Fitting a minibinder to small archaeal modifier protein 2

A glycine one place from the end of the chain is the most distinctive residue of this site on small archaeal modifier protein 2, from Methanosarcinaceae. It has no side chain, so all it offers a partner is backbone. Here an 89-residue minibinder is changed step by step against that site, and each variant is compared with the baseline, the best design so far. All the structures and outcomes are computer predictions, untested in the lab.

The target: MSKKVHVRIQAGALCGAMEEISEQTVEIGENLTYENLLDILGINDGTVIVLNEGNAVPLDGIISSDKLTVMRVVSGG

The starting binder: DKFNKKLDIEIDGKVITIPVKSFDVSKKEIYETAKENNFPPIDESFINLIYYLIRFYKRKLKKGDFKKDGEYIELEHEGIIYRLIRVEQ

This is the structural model for those sequences.
């Protein structure tokens, strides 16, 4: 069994480097974790926070919705 | 070298300092600190965001990042900039 999850990837907004937002739909199995999804998308989990319908989640949690946002965390100083 | 680890959280220009001994700050502690500093209405998504930003910061520290004061992480969510800044005492 699979489900479709809409993933919005927000990158670069705070640093001004990338204003683009990419969206895609991914078919996943049941019991897939957020970090598994990041691996499928080729996203380094050390660079992002995942929001489950606007709420930040632990990356080892099981994906529980069909609407996710991946937010890039900017470092500086 | 003994110090209390501290993390400045800057939200919309207002800064609060959380003593983060092991970066295992509970959601209750985040709520109480925000309340004491008269942050805007606090809901679950705010507390969760701060909680996971602190854990993100903790992972970076364990990897040897953020060795100097003033190094930070930040993100923008719903028009609000959240910044977590390393502060040495």
């Amino acid at each position: 069994m699979s489900k479709k999850v809409h993933v919005r990837i927000q990158a670069g907004a705070l640093c001004g480097a990338m204003e683009e937002i990419s969206e895609q739909t991914v078919e996943i199995g049941e019991n897939l974790t957020y970090e598994n999804l990041l691996d499928i998308l080729g996203i380094n989990d050390g660079t992002v926070i995942v929001l489950n319908e606007g709420n930040a989640v632990p990356l080892d949690g099981i994906i529980s919705s069909d609407k996710l946002t991946v937010m890039r965390v900017v470092s500086g100083g | 070298d003994k110090f209390n680890k501290k993390l400045d959280i800057e939200i919309d220009g207002k800064v609060i300092t959380i003593p983060v001994k092991s970066f295992d700050v509970s959601k209750k502690e985040i709520y109480e600190t925000a309340k004491e500093n008269n942050f805007p209405p606090i809901d679950e998504s705010f507390i969760n965001l701060i909680y996971y930003l602190i854990r993100f910061y903790k992972r970076k520290l364990k990897k040897g990042d953020f060795k100097k004061d003033g190094e930070y992480i930040e993100l923008e969510h719903e028009g609000i900039i959240y910044r977590l800044i390393r502060v040495e005492q």

The binder starts with two contact surfaces. Its second helix lays Tyr52, Leu53 and Phe56 against the target's face. Its third strand runs alongside the target from Met71 to Gly77, pairing backbone to backbone with Val74 and that glycine, Gly76.

Q: What do Glu44→Tyr and Leu53→Ala do in the binder's second helix?

A: Predicted affinity is lower. Glu44 has no lasting contact with the target, while Leu53 rests on the target's Ile49. The variant has no reliable placement, so its contacts are unknown. Alanine may be too short to cover Ile49, though the tyrosine could also be responsible.

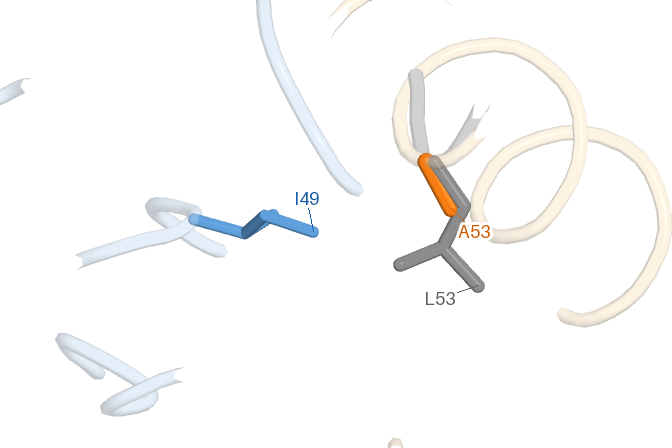
Leu53→Ala beside the target's Ile49, with the old side chain gray, the new one orange and target residues blue. The close-ups each come from a single predicted structure, whose polar contacts are dashed; a bond that most other predictions lack is treated as absent in the text.

Q: What about Tyr72→Thr, in the third strand?

A: This change lowers predicted affinity. Tyr72 makes a backbone hydrogen bond with the target's Gly76 and lies against Gly76 and Gly77. Threonine could make the same bond in principle, yet the binding arrangement becomes uncertain. Glycines leave flat, exposed backbone, and a broad ring probably covers it better.

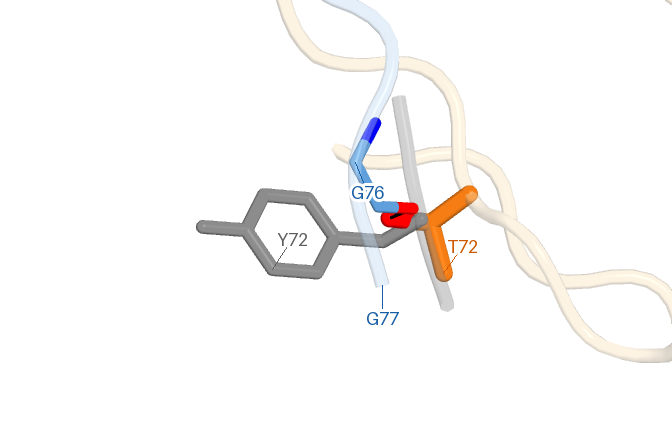
Tyr72→Thr with the target's Gly76 and Gly77.

Q: How does Leu49→Ile fare in the second helix?

A: Predicted affinity drops, and no dependable complex emerges. Leu49 only grazes the target's Ala56, so the contacts explain little. Isoleucine branches close to the backbone and generally suits helices less well, which may contribute.

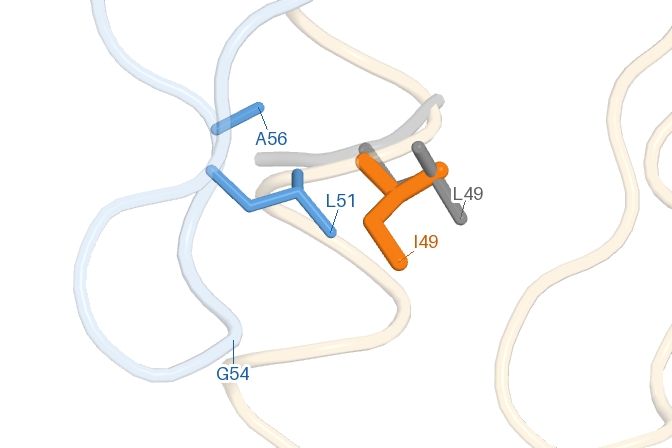
Leu49→Ile near the target's Leu51, Gly54 and Ala56.

Q: What happens with Phe56→Val in the helix and Ile73→Met in the strand?

A: The pair has much lower predicted affinity. Phe56 sits against the target's Gly46, Thr47 and Val73, and the binder's Ile73 also meets Val73. Both changes disturb one patch, and the variant cannot be placed with confidence. Valine may lack reach, or flexible methionine may support the strand poorly.

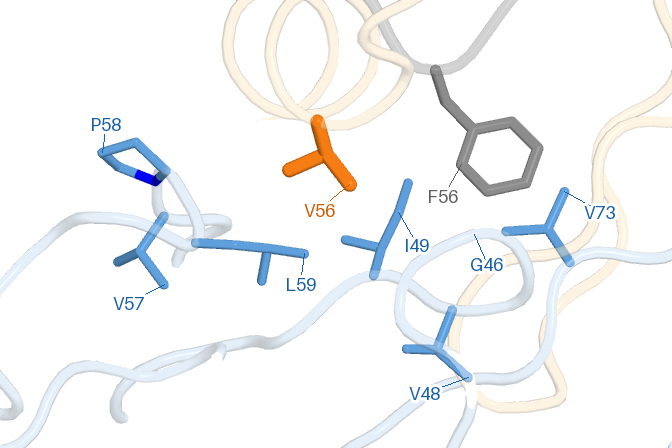
Phe56→Val, laid onto the earlier design's pose, with target residues including Gly46, Ile49 and Val73.

Q: And Phe66→Tyr, in a loop, with Glu74→Arg in the strand?

A: Predicted affinity falls sharply. Phe66 just brushes the target's Ser75. Glu74 leans on the target's Leu14 and pairs with Val74 through the backbone. Arginine reverses the charge in the middle of this pairing, but without a trustworthy structure neither change can be singled out.

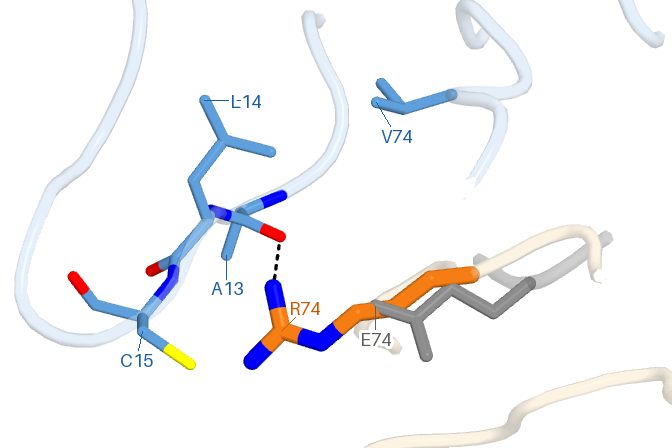
Glu74→Arg with the target's Ala13, Leu14, Cys15 and Val74.

Q: What if Phe66→Tyr comes with Glu74→Trp?

A: Again predicted affinity is far lower. A large ring might seem a natural neighbour for the target's Leu14, but the binder finds no settled position. It may be that neither bulky replacement suits position 74, or that Tyr66, common to both steps, does the damage.

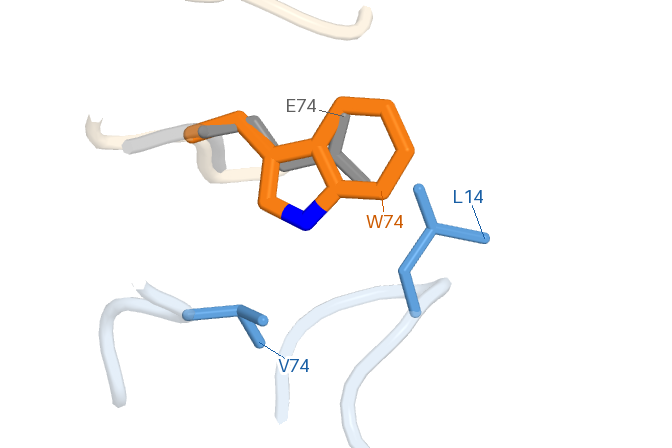
Glu74→Trp with the target's Leu14 and Val74.

Q: How do Ile73→Met and Glu76→Lys combine in the strand?

A: They bring a large fall in predicted affinity. The binder's Ile73 contacts the target's Val73, while Glu76 makes only glancing contact with Met71. The variant's placement is unresolved. Both designs containing Met73 fare badly, which casts suspicion on it, although the charge reversal could matter too.

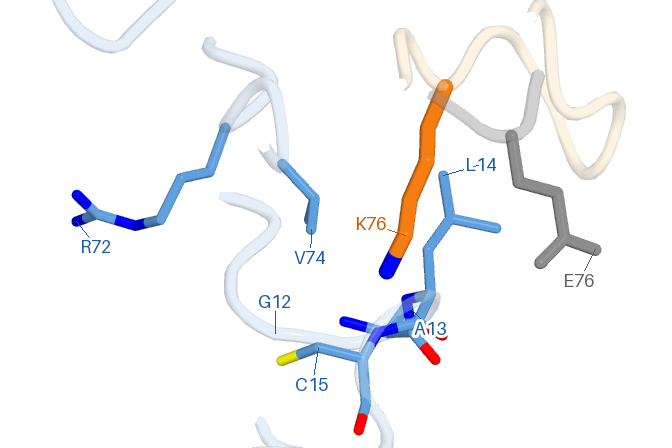
Glu76→Lys, laid onto the earlier design's pose, with target residues including Ala13, Leu14 and Arg72.

Q: What comes of Lys60→Leu in the helix and Glu71→Ser in the strand?

A: Predicted affinity is about the same, and the baseline stays. Lys60 skims the target's Gly46 and Ser75, and leucine skims only Ser75. Glu71 rests on the target's Gly77, whereas serine lightly touches Gly76 and Gly77. Neither original charge seems essential, unless the effects cancel.

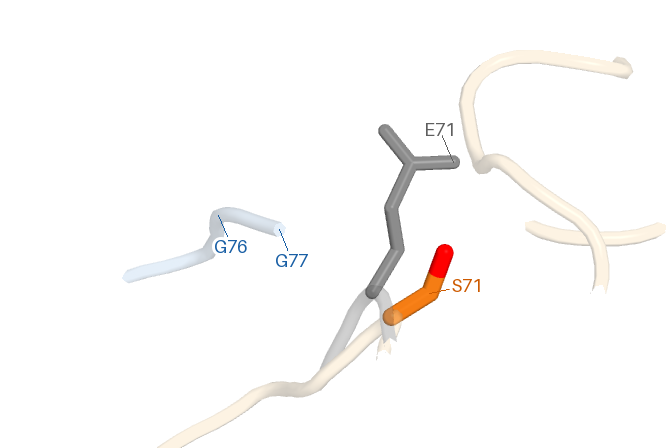
Glu71→Ser beside the target's Gly76 and Gly77.

Q: What do Ser45→Lys and Lys60→Arg do in the helix?

A: Predicted affinity is higher, and both changes enter the baseline. Ser45 hardly reaches the target's Gly54 and Asn55, but the longer lysine lies against them. Arg60, whose tip offers several hydrogen-bond donors, bonds to the target's Ser75, which Lys60 only brushed. Either firmer contact could explain the gain.

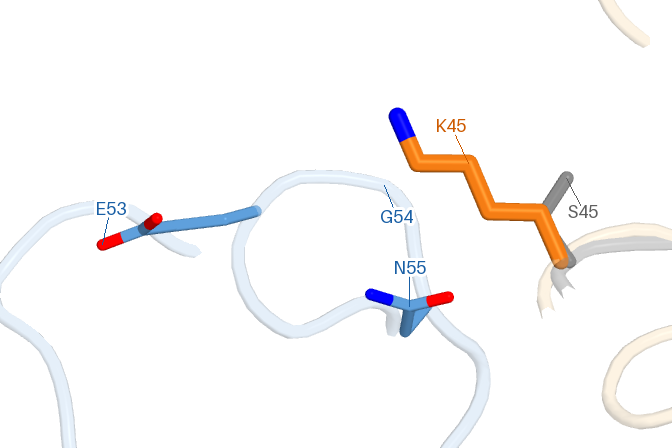
Ser45→Lys with the target's Glu53, Gly54 and Asn55.

Q: How about Phe56→Tyr in the helix with Leu75→Ala in the strand?

A: Predicted affinity goes down. In this baseline Phe56 contacts the target's Gly46, Thr47, Val48, Ile49 and Val73. Tyrosine adds a hydrogen bond to the Gly46 backbone but keeps its packing only with Gly46 and Val73. Ala75 still meets the target's Met71, as leucine did, and the binder's Leu49 now joins it, while Arg60 loses its bond to Ser75. The gains apparently fail to repay the losses, whichever change causes them.

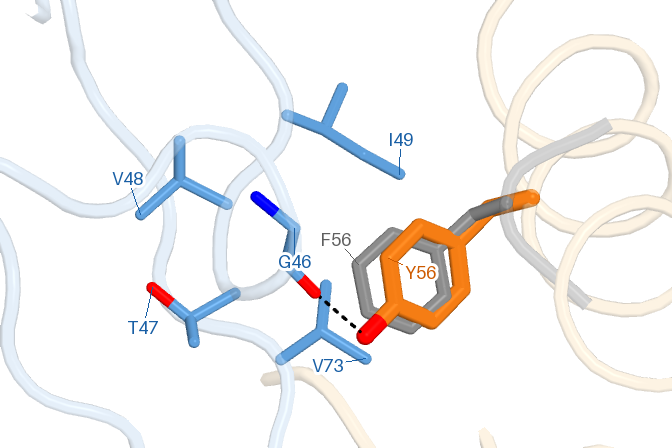
Phe56→Tyr with the target's Gly46, Thr47, Val48, Ile49 and Val73.

Q: What follows from Tyr72→Thr and His77→Tyr, both in the strand?

A: Predicted affinity is much lower, with no clear binding arrangement. The ring that covers the target's Gly76 and Gly77 is gone, and His77, which rests on Met71, gives way to a larger side chain. Thr72 was unfavorable alone on the earlier baseline, so the share due to Tyr77 is uncertain.

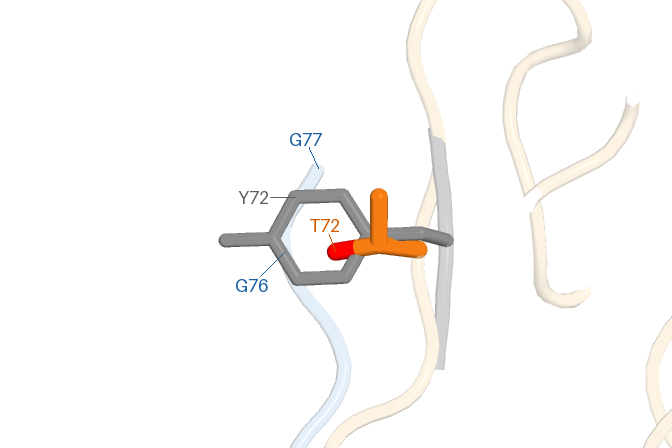
Tyr72→Thr, from the step with His77→Tyr, beside the target's Gly76 and Gly77.

Q: What about Leu49→Asn in the helix with Tyr72→Met in the strand?

A: Predicted affinity drops steeply, and the complex is again poorly defined. Methionine, like threonine, has no flat face for the target's terminal glycines. Asparagine removes a hydrophobic side chain near the target's Ala56 and, like isoleucine, favors helices less than leucine does. Either could contribute.

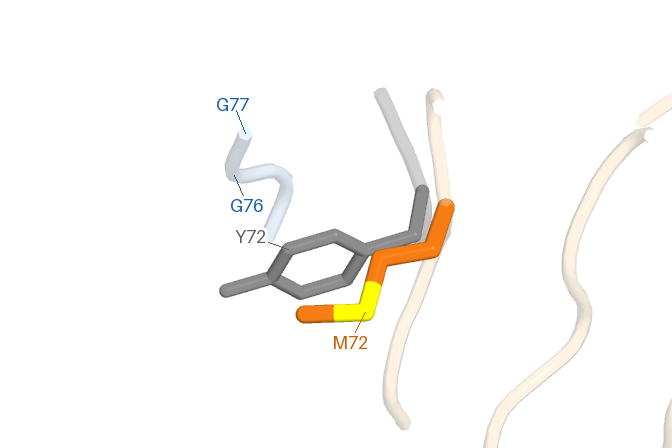
Tyr72→Met, laid onto the earlier design's pose, with the target's Gly76 and Gly77.

Q: How do Tyr52→Phe in the helix and Glu74→Phe in the strand fare?

A: Together they give far lower predicted affinity. Tyr52 lies across the target's Ala56, Val57 and Pro58, and Glu74 pairs with the backbone of Val74. The variant loses a hydroxyl and a charge, and no credible placement remains to show which matters.

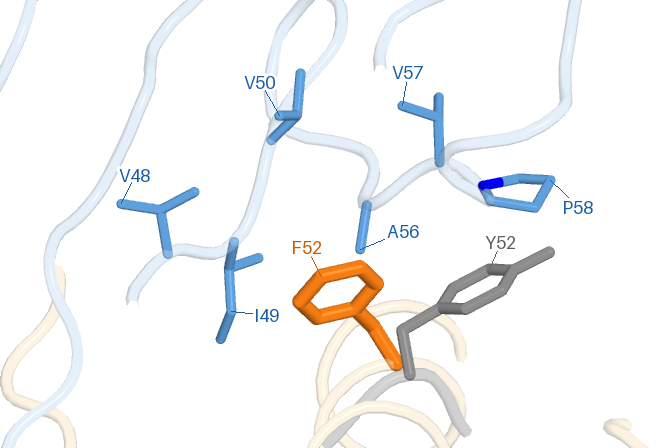
Tyr52→Phe, from the step with Glu74→Phe, with target residues including Ala56, Val57 and Pro58.

Q: What does Tyr52→Phe do alone?

A: Predicted affinity is lower. Phenylalanine touches the same target residues, Ala56, Val57 and Pro58, so the contacts give no reason, though the position may prefer a polar tip. The previous step's larger loss suggests that Phe74 adds a penalty of its own.

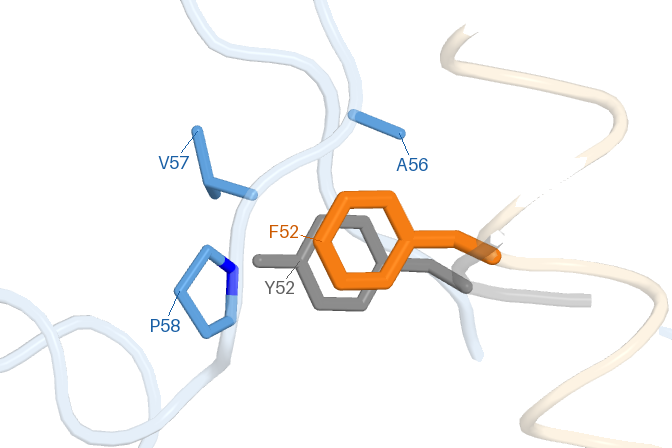
Tyr52→Phe with the target's Ala56, Val57 and Pro58.

Q: What happens with Phe56→Leu in the helix?

A: Predicted affinity rises, and Leu56 joins the baseline. Leucine keeps contact with the target's Gly46, Val48 and Ile49 while giving up Thr47 and Val73. Fit seems to matter more than coverage here. Leucine may settle in more easily than a rigid ring while reaching further than valine.

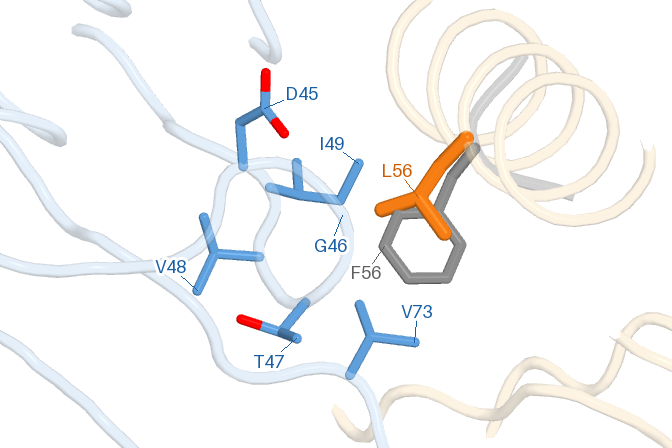
Phe56→Leu with target residues including Gly46, Val48, Ile49 and Val73.

Q: And Tyr52→Gln in the helix with Glu71→Asp in the strand?

A: The result is higher predicted affinity, and both changes are kept. Glutamine lies on the target's Ala56, Val57 and Pro58 just as tyrosine did. Asp71, like the glutamate in this baseline, only grazes Gly76 and Gly77. The contacts do not explain the gain or divide the credit. Still, glutamine and tyrosine share a polar tip that phenylalanine lacks.

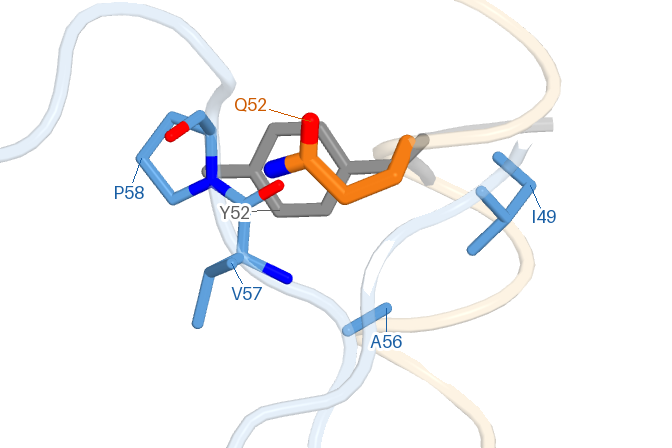
Tyr52→Gln with the target's Ile49, Ala56, Val57 and Pro58.

That design is the best overall, with a confidently modelled interface and much higher predicted affinity than the start. It carries Ser45→Lys, Tyr52→Gln, Phe56→Leu, Lys60→Arg and Glu71→Asp.

The final binder: DKFNKKLDIEIDGKVITIPVKSFDVSKKEIYETAKENNFPPIDEKFINLIYQLIRLYKRRLKKGDFKKDGDYIELEHEGIIYRLIRVEQ

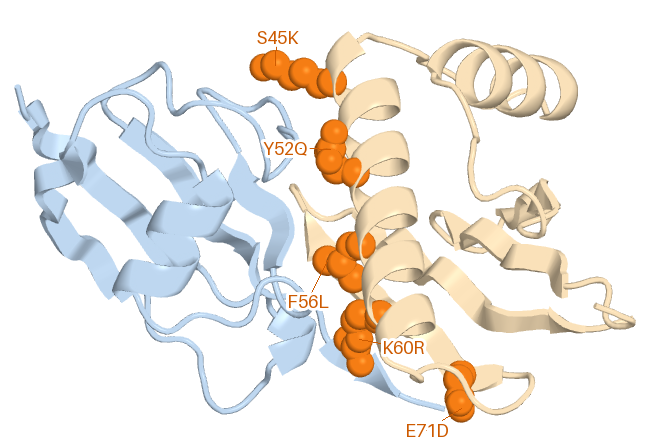
The whole final complex, with the target pale blue, the binder pale orange and side chains that differ from the start as orange spheres.

So what does this target want? The predictions favor a binder strand that pairs with the backbone of the target's Val74 and Gly76, with a flat ring at binder position 72 over the terminal glycines and glutamate at 74. Along that strand, the binder's Ile73 and Leu75 cover the target's Val73, Leu75 and His77 meet Met71, and Glu76 rests on Ala13.

On the helix, they favor leucines at 53 and 56 against the target's Ile49, and a polar-tipped side chain at 52 across Ala56, Val57 and Pro58. Long, positively charged binder residues line the edges. Lys45 lies on the target's Gly54, Arg60 bonds to Ser75 and the Gly46 backbone, Arg59 bonds to the Asp45 backbone, and Lys63 forms a salt bridge with Asp45.

The predictions argue against threonine at binder position 72, isoleucine at 49 and phenylalanine at 52, each tried alone. With less certainty, because they come only in pairs, they also discourage bulky replacements at 74, methionine at 72 or 73, and shrinking the hydrophobic side chains at 53, 56 or 75 to alanine or valine.